The target is the serine/threonine-protein kinase RsbW/sigma-B regulation protein RsbU (phosphoserine phosphatase) of Rhizobiales bacterium GAS191, possibly a single domain of it.

Target sequence: MRSIKLTIRNDPADLSVLRETLDRFGAEQGIPGKALFALQVVLDEIVSNVIKYAWPEGGAHEVLVRLAADDTAVRIEVVDDGRPYDPREAPAPAQAAPGSRPRPGGVGIHMVKQLVDGFEYERVDEYNCVRLTKRCIVGARSQTEGPNDKRRA

Starting minibinder: MSEELRELLSGGNSEEVVKFGIKILEEMVKEGILDSDEEYKEIEEELEEEAKNGLNLREVFRIMAAYLKDPEEIIRALKIFMRVIEELEE

Predicted complex (target, then binder):
């Protein structure tokens, strides 16, 4: 199993770093585009919710994201030390102001459930651990010659 | 994954991303998810404007989802994205 981990700040600006890391991992592992798109949508939703809700008092915190792939699946783990927070039972985000375009409040959990094959939550000691599984054929019919280094930069 | 699809996902080819977005709009109209010519034009214009700053498929989805009325329509749009992406891989 090939894997990489990334730590980001609880800052919405760091979502771009996460997205870039997922894109690079997907390219390196040969993740099918359909699966990669699904994982982009899901990861953004899950991590943005951690940033928004895990620390009600605010402050500087970190989120650990682990990406892993084998021949048959991509797996993501999201870890934070915030308050207990099962995203599968999360309340809807704040609604958009009246007169603005509708926001997909509450849709995020529906989207995640439609896009992934496994969606697990566990509270371990002081940590929330979310685990996502997307079944797909990874690297099928391609010949990989690059190093199997999980991180290059 | 084809190089074309990789560029759509990463935002490396904004012109192709806009073309993809137009295809999605056409499918949404065909499925009855989008029934306003005004909204169609607004989305098209927003895609073209955002393409100037680099646009990927996830961002196209976010732009389109903002115009949809309820969660069911958003899920249906998402399924259209997934279908069209799968077609490009073949």
């Amino acid at each position: 199993m090939r894997s990489i981990k990334l730590t980001i700040r609880n800052d919405p600006a760091d979502l771009s770093v996460l997205r870039e890391t997922l894109d690079r991992f997907g390219a390196e592992q040969g993740i099918p585009g359909k699966a990669l798109f699904a994982l982009q949508v899901v990861l953004d939703e899950i991590v943005s919710n951690v940033i928004k809700y895990a620390w009600p008092e605010g402050g500087a915190h970190e989120v650990l994201v682990r990406l892993a792939a084998d021949d048959t699946a991509v797996r993501i783990e999201v870890v934070d030390d915030g308050r207990p927070y099962d995203p599968r039972e999360a309340p809807a985000p704040a609604q958009a102001a009246p007169g603005s375009r509708p926001r997909p409040g509450g849709v995020g959990i529906h989207m995640v459930k439609q896009l992934v094959d496994g969606f697990e939550y566990e509270r371990v000691d002081e940590y929330n651990c979310v685990r996502l599984t997307k079944r797909c054929i990874v690297g099928a019919r391609s010949q990989t010659e690059g190093p199997n280094d999980k991180r290059r930069a | 994954m084809s190089e074309e699809l990789r560029e759509l996902l990463s935002g490396g080819n904004s012109e192709e991303v806009v073309k993809f977005g137009i295809k999605i709009l056409e499918e949404m109209v065909k499925e009855g998810i989008l029934d306003s010519d005004e909204e169609y034009k607004e989305i098209e214009e927003e895609l073209e404007e955002e393409a100037k700053n680099g646009l990927n498929l996830r961002e196209v989805f976010r732009i389109m989802a903002a115009y949809l009325k309820d969660p069911e329509e958003i899920i249906r749009a998402l399924k259209i994205f997934m279908r069209v992406i799968e077609e490009l891989e073949e």

Every structure and outcome here is a model's prediction, not a laboratory measurement.

The first variant combines L9I and F81Y, and scores far below the starting design, which remains the incumbent. Binder L9 lies against target G33, L36 and F37, with a backbone hydrogen bond to Q40, while binder F81 also touches F37. The variant has no reliable docked structure. Branching near the backbone or an added hydroxyl may disturb this greasy patch, but the two changes cannot be separated.

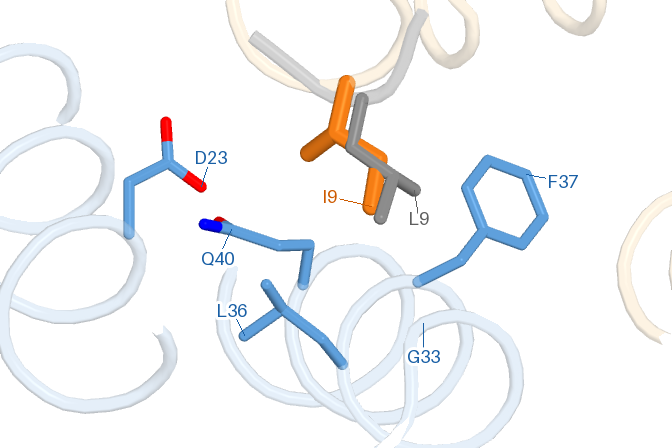
L9I beside target G33, L36, F37 and Q40, with the old side chain gray, the new one orange and target residues blue. Each close-up shows one of several predicted models, with close polar atoms joined by dashes; the text goes by what most predictions agree on, which may be fewer bonds.

With F81H and E86R, predicted affinity falls steeply, and the model again cannot place the binder with confidence. Histidine offers target F37 a more polar ring, and arginine puts a positive charge where binder E86 forms a salt bridge with target K34. Either could be responsible.

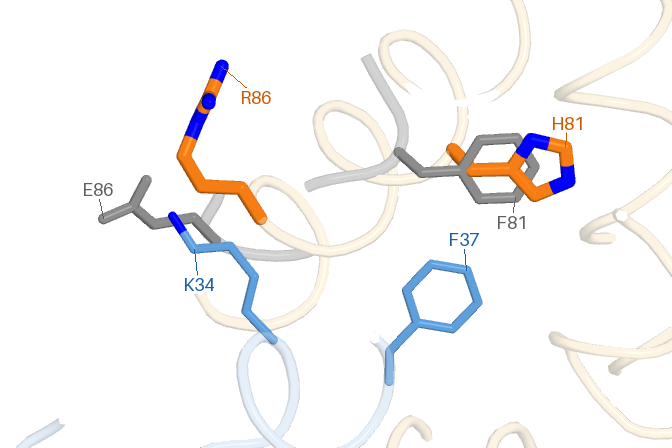
E86R and F81H with target K34 and F37.

L78K with F81M makes the modelled interaction much weaker. In the incumbent, binder L78 nestles among target F37, M111 and L115. No dependable pose emerges, plausibly because lysine brings a charge into this nonpolar cluster, although the lost ring at 81 may also matter.

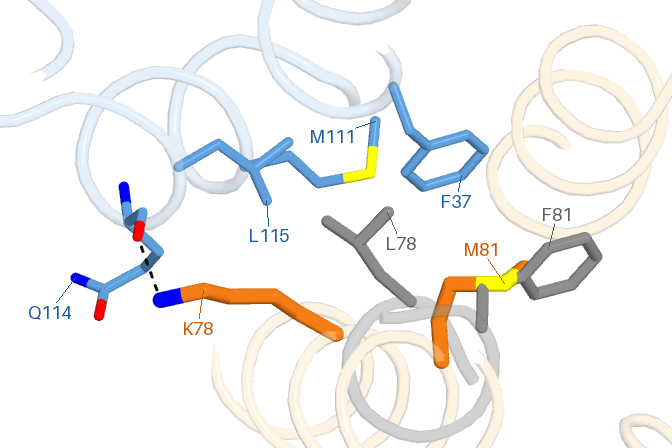
L78K and F81M with target F37, M111, Q114 and L115.

The pair L9D and E89Q scores far below the incumbent and leaves the binding mode uncertain. Aspartate is a poor substitute for leucine against target L36 and F37. Glutamine removes the charge of binder E89, which may weaken its hydrogen bonds to the backbone of target G33 and K34.

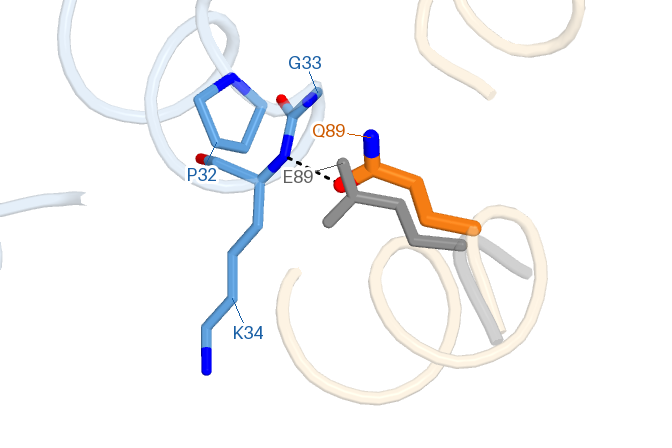
E89Q near target P32, G33 and K34.

L8M and M82E leave predicted affinity about level, so the incumbent stays. Binder position 8 has no consistent contact with either side chain. M82 touches target K34, F37, A38 and L115, whereas glutamate keeps only K34. Those extra contacts appear dispensable, or perhaps an acid near the lysine compensates.

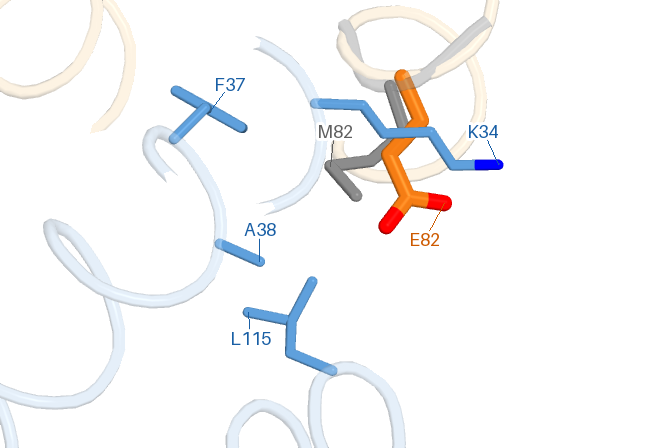
M82E with target K34, F37, A38 and L115.

With E46Y and R58L, the modelled interaction gets much stronger, and this variant becomes the incumbent. Binder E46 has no lasting contact, but tyrosine reaches R101 and P104 in a target loop. Binder R58, on helix 4, touches target Q40 and sits near the like charge of R19; leucine removes that charge and rests on V41 and D44. Binder R62 also gains a salt bridge to target D44. Relieved repulsion and new packing probably both contribute.

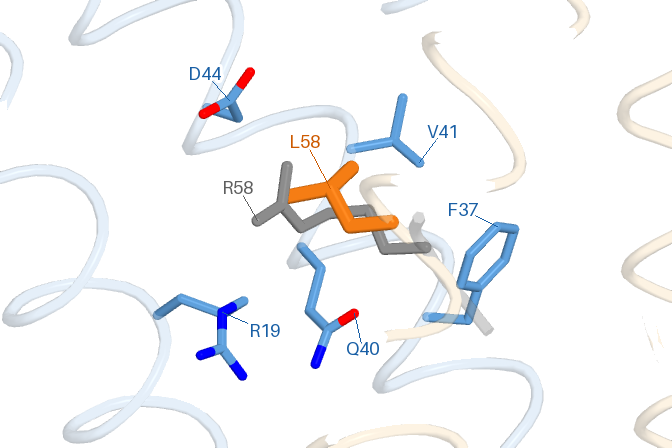
R58L with target R19, F37, Q40, V41 and D44.

Predicted affinity falls with L58K and E86D. Binder D86 preserves the salt bridge to target K34, and K58 even forms one with target D44. However, lysine again places a positive charge near target R19, and binder N56 loses contact with that arginine. Repulsion may outweigh the new ion pair, though the shorter acid at 86 is not cleared of blame.

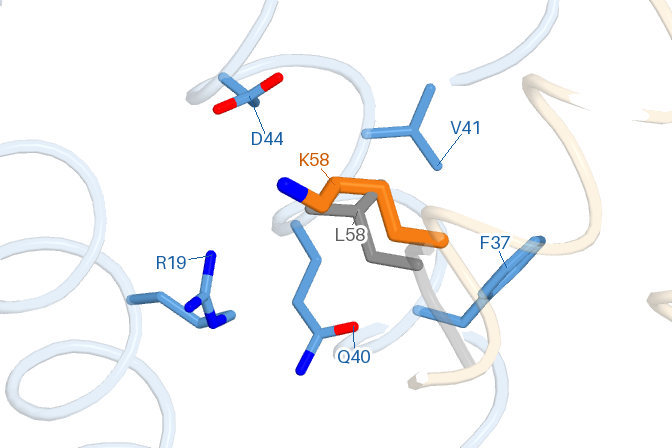
L58K with target R19, F37, Q40, V41 and D44.

The variant carrying R62K and E90Q scores above the incumbent and replaces it. Binder K62 keeps the salt bridge to target D44 and now lies against that residue as well. At the binder's end, E90 only grazes target R151, and glutamine makes no stable contact. A closer fit at D44 is a reasonable, though unproven, explanation.

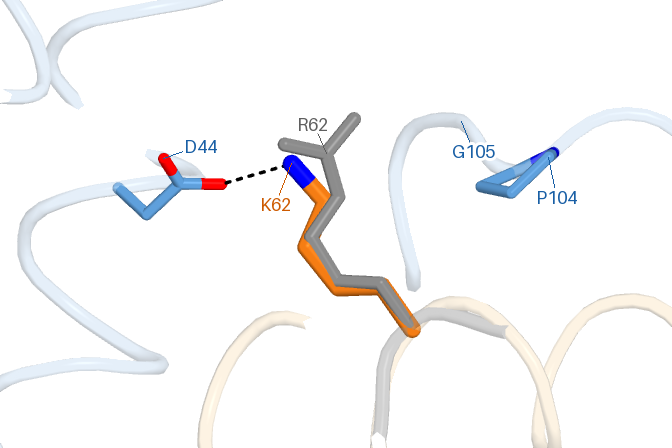
R62K with target D44, P104 and G105.

K62E together with E89L sends predicted affinity sharply down. The binder loses its salt bridge to target D44, and E62 ends up near another target acid, E45. Leucine at binder position 89 cannot make the side-chain hydrogen bond to the backbone of target G33. The binder shifts, possibly because two polar anchors go at once.

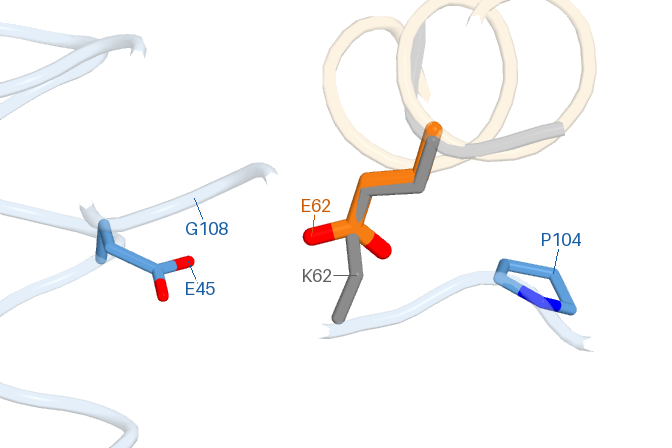
K62E near target E45, P104 and G108, with the old binder overlaid on the new pose.

Pairing L57F with K62E also weakens the modelled interaction greatly. Binder position 57 touches target F37 as either leucine or phenylalanine, but E62 leaves target D44 and only brushes P104 and G105. The broken salt bridge is the likelier cause, although the larger ring could contribute.

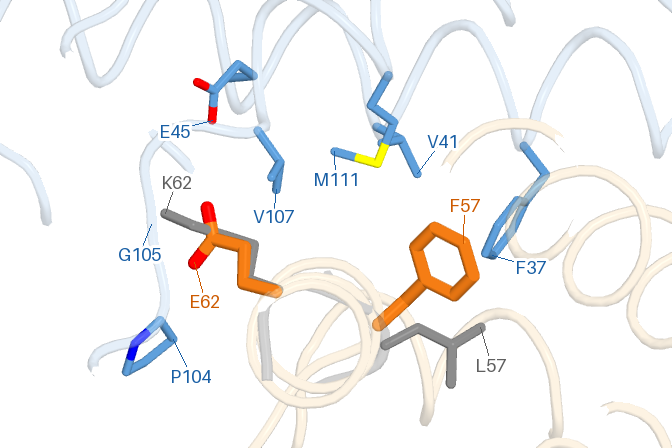
K62E and L57F near target F37, V41, E45, P104 and M111, with the old binder overlaid on the new pose.

Predicted affinity rises with I74K and M82L, and both changes are carried forward in a new incumbent. Binder I74 rests on target M111, whereas lysine only skims V107 and M111. Binder L82 keeps target K34 but gives up A38. Elsewhere, binder F61 gains contact with target M111, and binder I75 with target H110. Neighbors may be settling more favorably, since the changed residues' own contacts do not explain the gain.

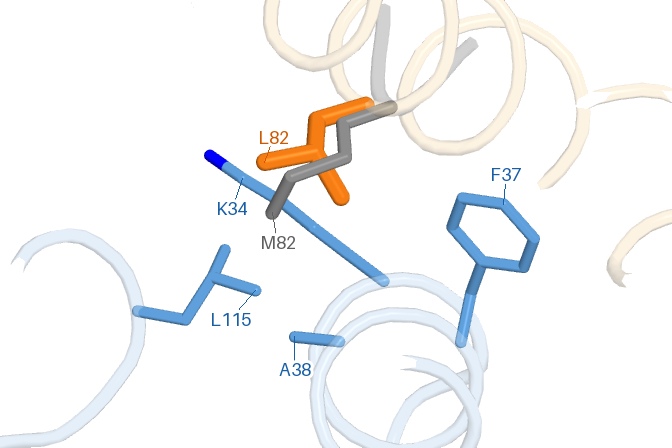
M82L with target K34, F37, A38 and L115.

L58V with Y67W scores below the incumbent. Binder L58 spans target R19, Q40, V41 and D44; the shorter valine picks up F37 but loses R19 and D44. Binder N56 and K62 also lose packing against those two residues. Tryptophan at 67 keeps target P102 and adds R101, so the result suggests that leucine's reach matters at 58.

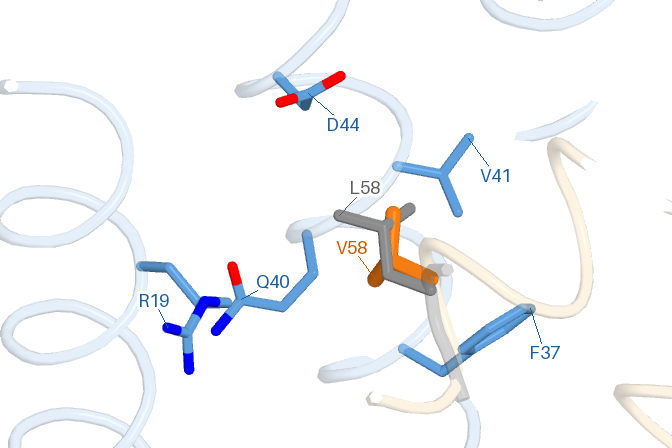
L58V with target R19, F37, Q40, V41 and D44.

Under N56E and K62E, the modelled interaction becomes far weaker. Binder E56 turns a simple contact with target R19 into a salt bridge, but E62 now faces the like charge of target D44. All three variants containing K62E fare badly with different partners, which points to the charge reversal as the shared cause.

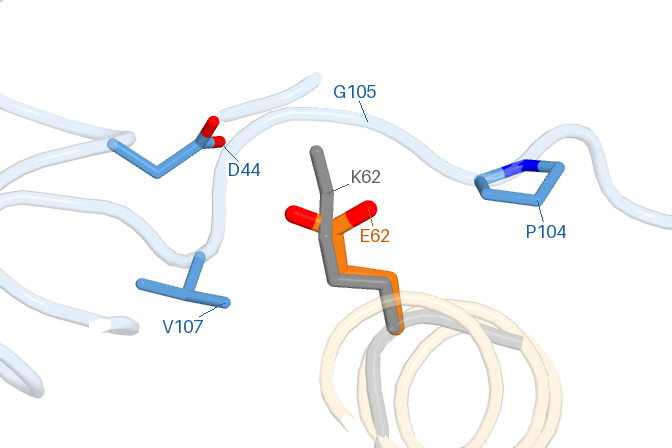
K62E with target D44, P104, G105 and V107.

Y46R and K74I score about the same as the incumbent, which is retained. Binder R46 abandons the tyrosine's contacts with target R101 and P104, and the salt bridge from binder E49 to R101 disappears. The restored isoleucine at 74 lies against target V107. Either the changes offset each other or these loop contacts count for little.

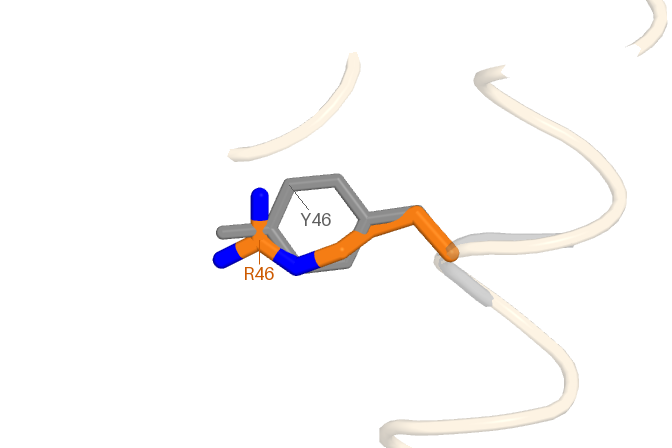
Y46R, with the old binder overlaid on the new pose and no target residue near enough to draw.

With L78E and E89G, predicted affinity drops a long way, and no trustworthy pose is found. Glutamate at binder position 78 would sit among target F37, M111 and L115, while glycine at 89 has no side chain to bond with the target backbone. As with L78K, a charge in the nonpolar cluster is a likely problem, but it is not tested alone.

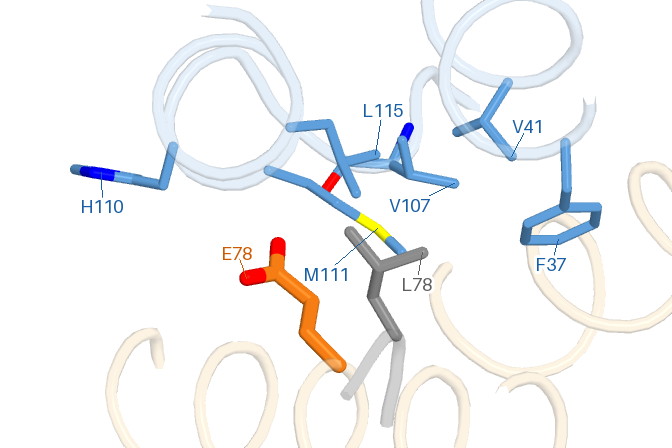
L78E with target F37, V41, V107, H110, M111 and L115.

The best design overall carries E46Y, R58L, R62K, I74K, M82L and E90Q. It scores far above the start, and its interface is predicted with confidence.

Final sequence: MSEELRELLSGGNSEEVVKFGIKILEEMVKEGILDSDEEYKEIEEYLEEEAKNGLNLLEVFKIMAAYLKDPEEKIRALKIFLRVIEELEQ

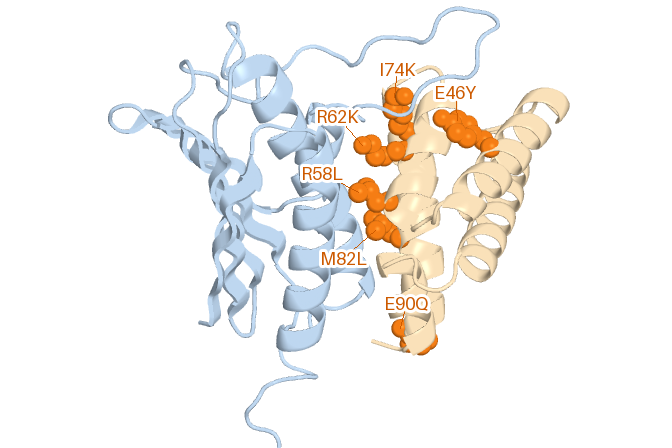
The final complex, with the target pale blue, the binder pale orange and side chains that differ from the start as orange spheres.

The predictions favor a hydrophobic center around target F37, M111 and L115, covered by binder L9, L57, F61, I75, L78, F81 and I85. Every variant that alters 9, 78 or 81 loses its reliable pose, though always with a second change present. On helix 4, they favor leucine at 58, uncharged beside target R19 and long enough to reach D44, and a positive residue at 62, preferably lysine, to pair with D44. Binder E86 pairs with target K34, and E89 bonds to the nearby target backbone. Binder positions 46, 74 and 82 appear more tolerant. The changes to avoid are charges in the hydrophobic center, a positive charge at 58, an acid at 62 and loss of the glutamate at 89.